The target is a DUF2124 domain-containing protein from Hadesarchaea archaeon.

Target sequence: MPPEGKGVAGMVRAFREVMEELGPGKRVLFLGSEGTCLPFAELLAYACRGLGNSFYFCPGVRIERTVELRWRRGYGFQTGRRVRPGRVDAVVVMGGLALPGSGVGVEEVKGLLPLLLGEGGKVLGFSFMGILERKGWERELGFDRLLDVGLDRVRVR

Starting minibinder sequence: SKVERLAREAAEKIKEAKSPSDRVQLVLQAALEVETPEEVVELARLAEEKYGIPGVYKDVKEVLSSAYGMSGNLSKEELERAFR

The predicted pose of the binder on its target:
Amino acid sequence: MPPEGKGVAGMVRAFREVMEELGPGKRVLFLGSEGTCLPFAELLAYACRGLGNSFYFCPGVRIERTVELRWRRGYGFQTGRRVRPGRVDAVVVMGGLALPGSGVGVEEVKGLLPLLLGEGGKVLGFSFMGILERKGWERELGFDRLLDVGLDRVRVR
Amino acid sequence: SKVERLAREAAEKIKEAKSPSDRVQLVLQAALEVETPEEVVELARLAEEKYGIPGVYKDVKEVLSSAYGMSGNLSKEELERAFR
């Protein structure tokens, strides 16, 4: 398989390509841990600057704590105010939720997704080192696209 | 050096950042021009130690260690052998 790039540049390019497939003007909700996932959610949103998307971040499954990610010139996307985004076009399930100690189970996410997605909405995965696959989350959730960052390359399937 | 220039440029932006996640994200933006996690960690180290941004080295190490290490300390070879 052709290389998909490495490191930070590789994950940025891969995520932008996935979002370009979805088309512009999408509402996108990240589900992740604040401690480990939020900087990457901000970076992935940054990758899609200029595409007209709206980005939101939910810590774990605490939907009432969802914040918008707002563009700040010179800085990229950063957390903004708490919002209720309504149904979204894509949910990005981030691998930090599958780490031990996250407090989030895959069944909670599986049950929540139908409530979060609008018609035709996509379930995307973003992880490092195969964590969503190794912990069974890919099998249980059935991602429309899964972006995974390894040591040597970024993979998209 | 390239990493040193990137660290200096990132540090200028980081001085105005309000949160730890925003600071880590700014390091990751600067790291678009490097290839390895080790270079990202070195960028953060220089931003803290040479350019005076307190705490950014620890924060970047913690985020990357969590992301790549999962249980903390697996080498590339160990990960390749442990795939299933």

All structures and binding effects described here are predicted by computation, and none is an experimental result.

## Step 1: Gln29 to Asp

Swapping the binder's Gln29 for Asp makes predicted affinity fall sharply. In the binder's second helix, Gln29 rests against the target's Tyr46 and hydrogen-bonds to the backbone of its Tyr75. The variant cannot be placed reliably on the target. Asp is shorter, negatively charged and normally unable to donate a hydrogen bond, so it probably cannot take over that role. The starting sequence remains the working design.

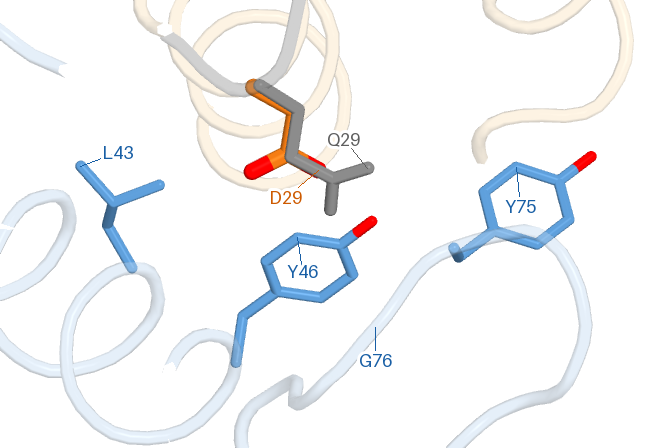
Gln29 to Asp, overlaid on the earlier pose near target Leu43, Tyr46 and Tyr75, with the old side chain gray, the new one orange and target residues blue. Each close-up shows one of several predicted models, with close polar atoms joined by dashes; the discussion ignores those that don't recur across predictions.

## Step 2: Ala67 to Leu

Replacing Ala67 with Leu, in the fourth helix, is predicted to weaken binding. Ala sits against the target's Phe40 and Phe128. Leu keeps both and reaches target Thr36, which the binder's Ser66 stops touching, while binder Ser71 gains Phe128 and Ile131. The added bulk may shift a helix that already fits closely. Ala stays.

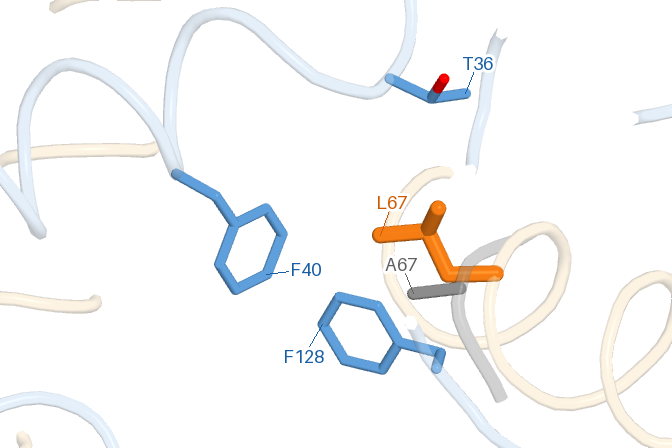
Ala67 to Leu, with target Thr36, Phe40 and Phe128.

## Step 3: Leu28 to Ile

When Leu28 in the second helix becomes Ile, predicted affinity falls. Leu lies against the target's Phe40 and Leu43, but Ile reaches only Leu43, and binder Leu32 also loses target Val12. These side chains are isomers, so shape is the likely cause: Ile branches closer to the backbone and fills the space differently. Leu is retained.

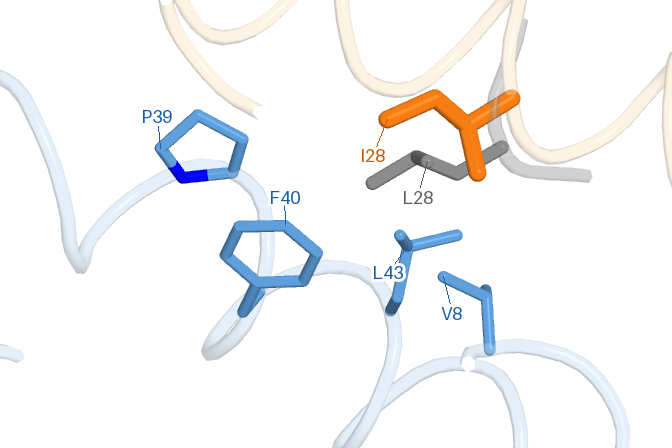
Leu28 to Ile, with target Val8, Pro39, Phe40 and Leu43.

## Step 4: Lys18 to Ala and Asp22 to Tyr

Together, Lys18 to Ala and Asp22 to Tyr are predicted to weaken binding. Loop position 18 has no lasting target contact either way. Asp22, in the second helix, touches the target's Gln78 and lies near its similarly charged Glu42. Tyr removes that repulsion, hydrogen-bonds to Gln78 and reaches target Tyr75.

However, binder Ser21 and Val24 both lose target Pro39, and Ser21 also loses Leu38. These losses may outweigh the gains, though neither swap can be blamed alone. Both are dropped.

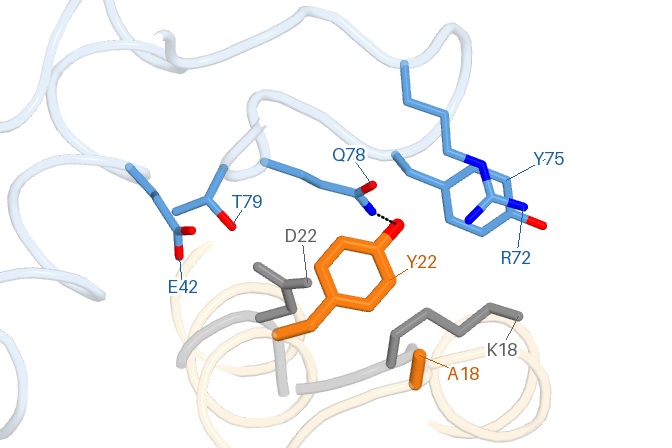
Asp22 to Tyr and Lys18 to Ala, with target Glu42, Tyr75 and Gln78.

## Step 5: Gln29 to Arg

With Arg in place of Gln29, predicted affinity falls, though less than with Asp. Arg preserves the contact with target Tyr46 and the bond to the Tyr75 backbone, adding a bond to the Gly74 backbone and packing against Leu43 and Tyr75. Meanwhile the binder's Gln25 and Leu28 lose Leu43. A hydrogen-bond donor seems useful here, but a long one may displace its neighbors. Gln stays.

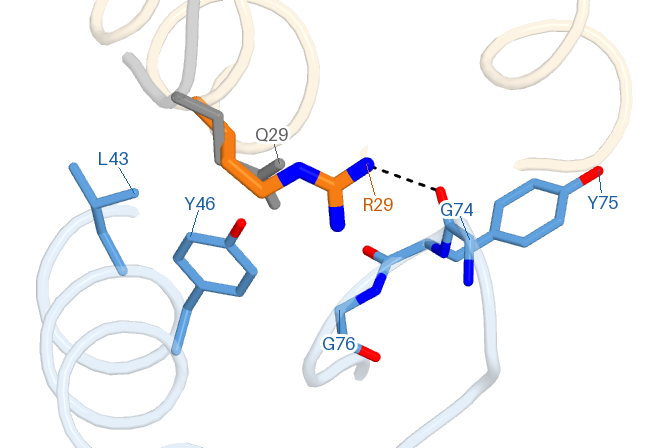
Gln29 to Arg, with target Leu43, Tyr46, Gly74 and Tyr75.

## Step 6: Ala31 to Arg and Ser66 to Gly

Combining Ala31 to Arg with Ser66 to Gly is predicted to weaken binding greatly. Ala31, in the second helix, touches the target's Val8, and Ser66, in the fourth, touches its Thr36. No dependable complex emerges for the variant. Arg brings bulk and charge to a nonpolar contact, while Gly removes a side chain and tends to loosen helices. Either could be responsible, and neither is kept.

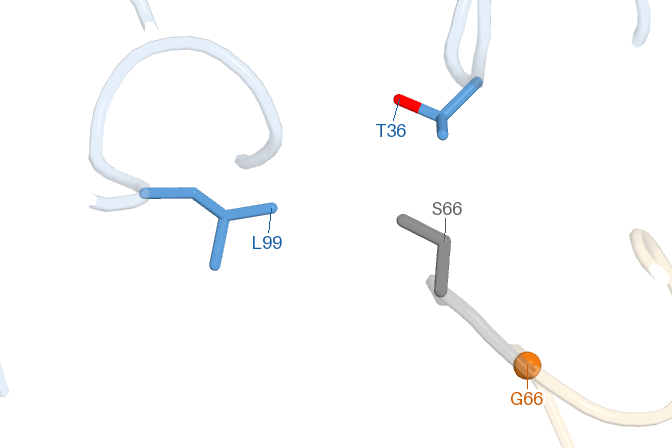
Ser66 to Gly, with target Thr36 and Leu99.

## Step 7: Leu32 to Tyr and Ala67 to Trp

Changing Leu32 to Tyr and Ala67 to Trp brings a steep fall in predicted affinity. Leu32, in the second helix, fits among the target's Val8, Val12 and Tyr46, while Ala67 faces its Phe40 and Phe128. With both enlarged, the binder's position becomes uncertain. Crowding is plausible, especially as Leu at 67 was already unfavorable, but the two effects cannot be separated. The working design is unchanged.

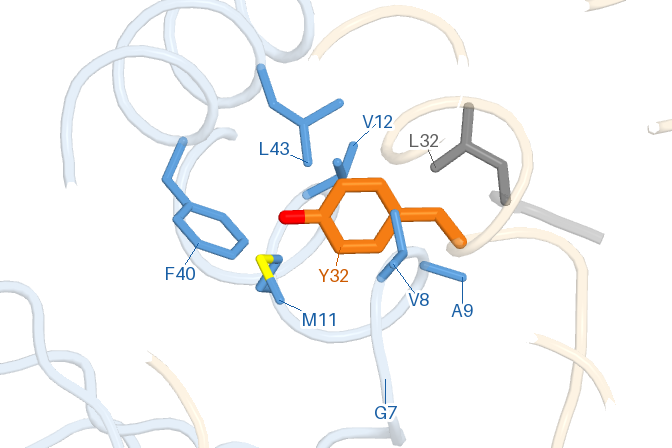
Leu32 to Tyr, overlaid on the earlier pose near target Val8, Ala9, Val12 and Phe40.

## Step 8: Gln29 to Phe and Tyr68 to Lys

Swapping Gln29 for Phe and Tyr68 for Lys is predicted to weaken binding severely. The model finds no convincing arrangement for the complex. Phe cannot reproduce Gln's side-chain hydrogen bonding near the target's Tyr75. In the fourth helix, Lys puts a charge where a ring lay against target Phe128, Met129 and Leu151. Either change could account for the result, and both are discarded.

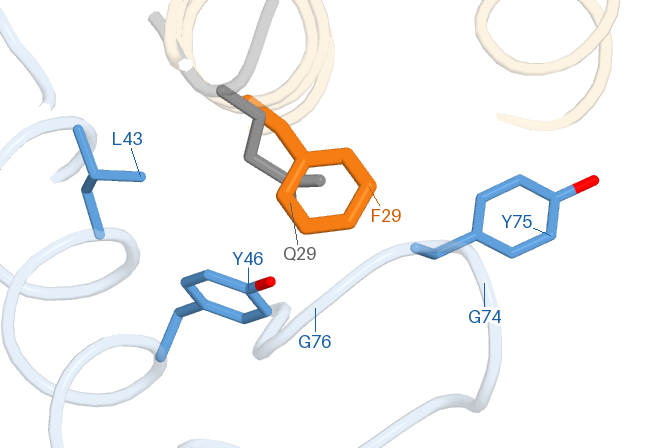
Gln29 to Phe, with target Leu43, Tyr46, Gly74 and Tyr75.

## Step 9: Lys13 to Glu

Turning Lys13 of the first helix into Glu lowers predicted affinity. Lys only grazes the target's Gly74 and Tyr75, whereas Glu settles against Tyr75. Elsewhere, binder Ser71 gains target Phe128 and Ile131, and binder Ser21 loses target Pro39. These contacts do not clearly explain the result. Lys remains.

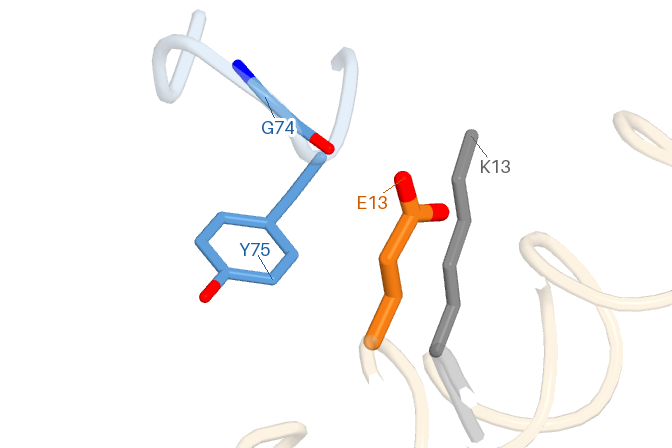
Lys13 to Glu, with target Gly74 and Tyr75.

## Step 10: Gln25 to Met

Substituting Met for Gln25 in the second helix is predicted to weaken binding. Gln touches the target's Glu42 and Leu43. Met keeps only Glu42, and binder Ser66 loses target Thr36. A polar amide may suit this partly charged surface better than a nonpolar chain does. The swap is dropped.

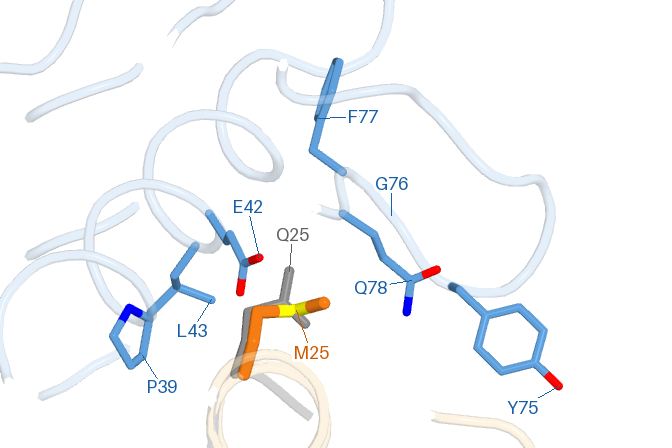
Gln25 to Met, with target Pro39, Glu42, Leu43 and Tyr75.

## Step 11: Leu32 to Ile and Met70 to Gln

With Leu32 changed to Ile and Met70 to Gln, predicted affinity rises. Ile keeps the target's Val12 and Tyr46 and trades Val8 for Ala9. Gln70, in the fourth helix, touches target Leu99 as Met did, and the binder's Leu74 gains target Leu151. Ile may fit its nonpolar site better, and Gln offers hydrogen-bonding groups, but the credit cannot be divided. Both swaps enter the working design.

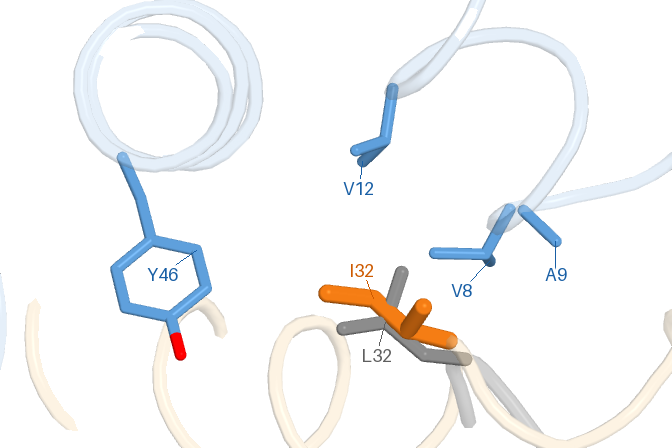
Leu32 to Ile, with target Val8, Ala9, Val12 and Tyr46.

## Step 12: Ser21 to Met

Exchanging Ser21 for Met, in the second helix, is predicted to weaken binding. Ser touches the target's Leu38 and Pro39, while the larger Met holds only Pro39. Binder Glu16, Asp22 and Gln25 gain hydrogen bonds, but Lys13 and Glu16 stop packing against target Tyr75, and Lys13 loses a bond to the target's Gly74 backbone. The extra bulk may reposition this end of the binder. Ser stays.

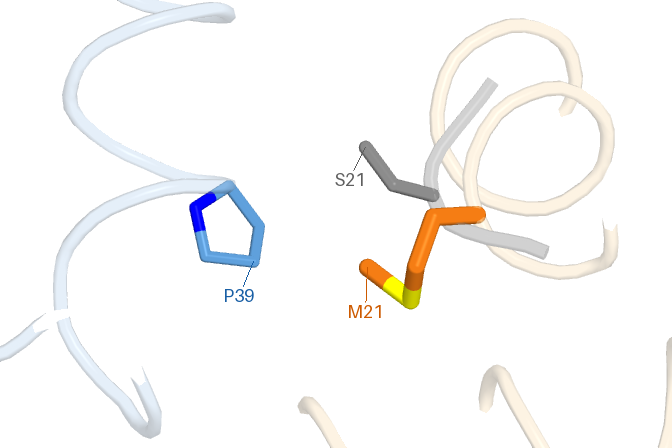
Ser21 to Met beside target Pro39, with the old binder overlaid on the new pose.

## Step 13: Ile32 to Arg

Putting Arg in place of Ile32 makes predicted affinity fall sharply. Ile nestles against the target's Ala9, Val12 and Tyr46, whereas the Arg variant has no well-defined placement. Burying a long, charged side chain there is probably costly. Along with the earlier variants, this suggests that the site prefers a medium-sized aliphatic residue. The working design keeps Ile.

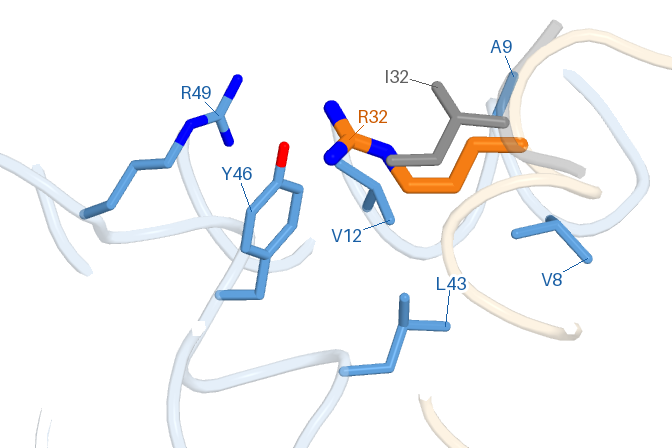
Ile32 to Arg, overlaid on the earlier pose near target Ala9, Val12, Tyr46 and Arg49.

## Step 14: Ala17 to Val

Replacing Ala17 with Val, in the loop between the first two helices, is predicted to strengthen binding. Ala only brushes the target's Gln78, while Val packs against its Tyr75. Binder Asp22 also gains hydrogen bonds to the side chain and backbone of target Thr79, and binder Leu28 reaches target Pro39. A little more nonpolar surface against the ring probably helps seat this region. Val joins the working design.

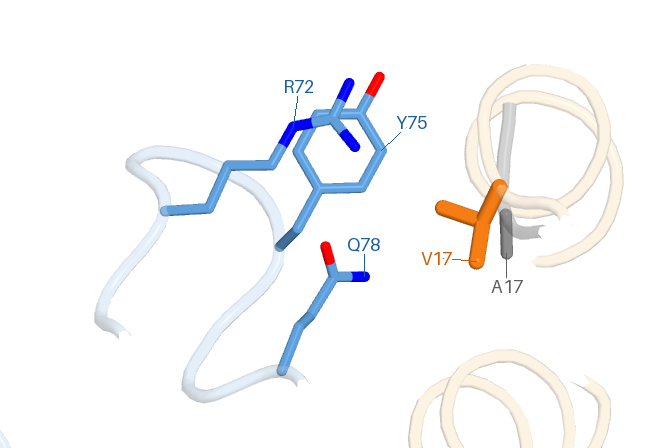
Ala17 to Val, with target Arg72, Tyr75 and Gln78.

## Step 15: Asp22 to Gln

When Asp22 becomes Gln, predicted affinity falls. Gln removes the repulsion with target Glu42 and hydrogen-bonds to target Gln78, but gives up Asp's bonds to Thr79. Binder Leu28 loses target Pro39, and binder Gln70 loses target Gly95 and a bond to the Phe128 backbone. As with Tyr, relieving the charge clash is not enough, perhaps because the shorter Asp fits better. Asp stays.

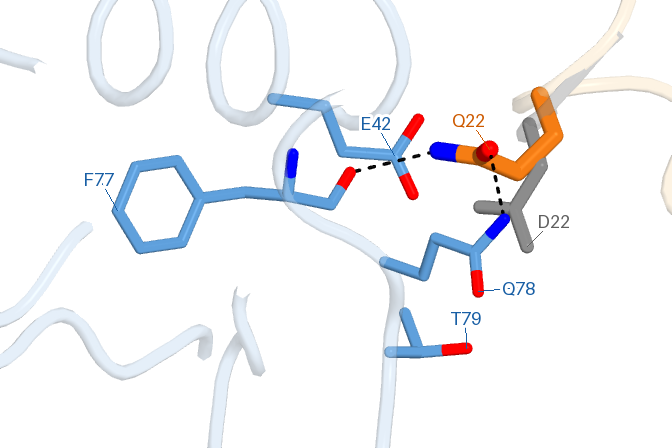
Asp22 to Gln, with target Glu42, Gln78 and Thr79.

## Step 16: Pro37 to Trp and Tyr68 to Phe

Pairing Pro37 to Trp with Tyr68 to Phe leaves predicted affinity essentially unchanged. Pro37, in the third helix, has no stable target contact, whereas Trp reaches the target's Gly7, Val8, Met11, Val149 and Leu151. Phe68 keeps Tyr's partners and adds target Val149 and Gly150. However, binder Gln70 loses target Gly95 and Phe128, along with its backbone bond to Arg134. Gains and losses may cancel, and neither swap is kept.

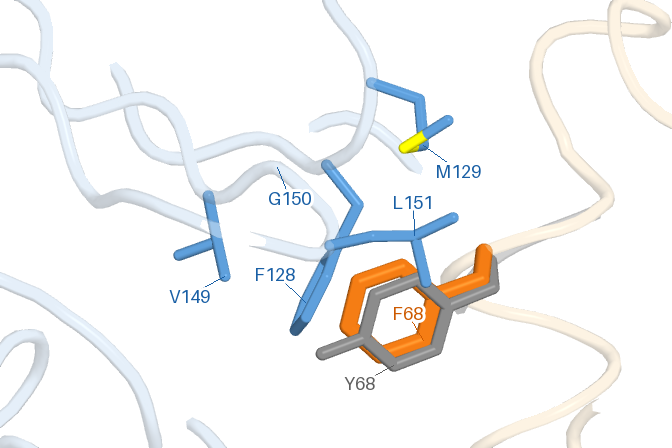
Tyr68 to Phe, with target Phe128, Met129, Val149, Gly150 and Leu151.

## What the target favors

The best design carries Ala17 to Val, Leu32 to Ile and Met70 to Gln. Its modelled interface is well defined, and its predicted binding is much stronger than at the start.

Final sequence: SKVERLAREAAEKIKEVKSPSDRVQLVLQAAIEVETPEEVVELARLAEEKYGIPGVYKDVKEVLSSAYGQSGNLSKEELERAFR

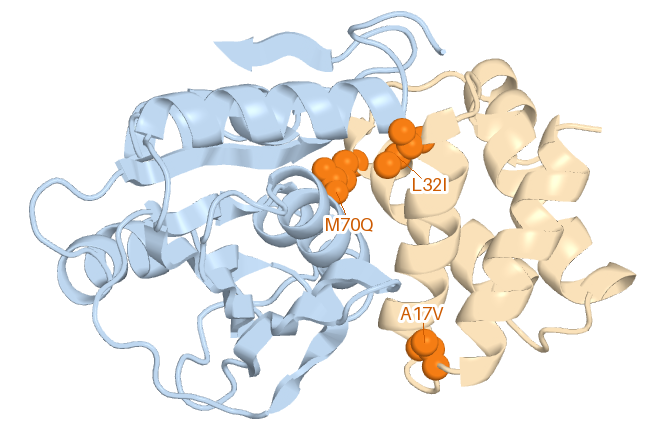
The final complex, with the target pale blue, the binder pale orange and side chains that differ from the start as orange spheres.

The binder's second and fourth helices carry most of the interface, and the predictions favor nonpolar side chains of closely matched shape: Leu28 on target Phe40 and Leu43, a medium aliphatic residue at 32 on Val12 and Tyr46, and a small Ala67 on Phe40 and Phe128. In the loop, they favor Val17 against target Tyr75. An aromatic ring at binder position 68 appears to suit target Phe128 and Met129, although that position was never changed alone.

Among the binder's polar residues, the predictions favor Gln25 and Gln29 bonding to the target's Tyr75 backbone, Asp22 bonding to its Thr79, and a small Ser21 beside its Leu38 and Pro39. Gln70 bonds to the target's Phe128 backbone, though its benefit is inseparable from that of Ile32.

The predictions disfavor charge at binder positions 29 and 32, Glu at 13, and added bulk at 21, 22 and 67. New contacts are no guarantee of higher predicted affinity, especially when neighboring residues lose theirs.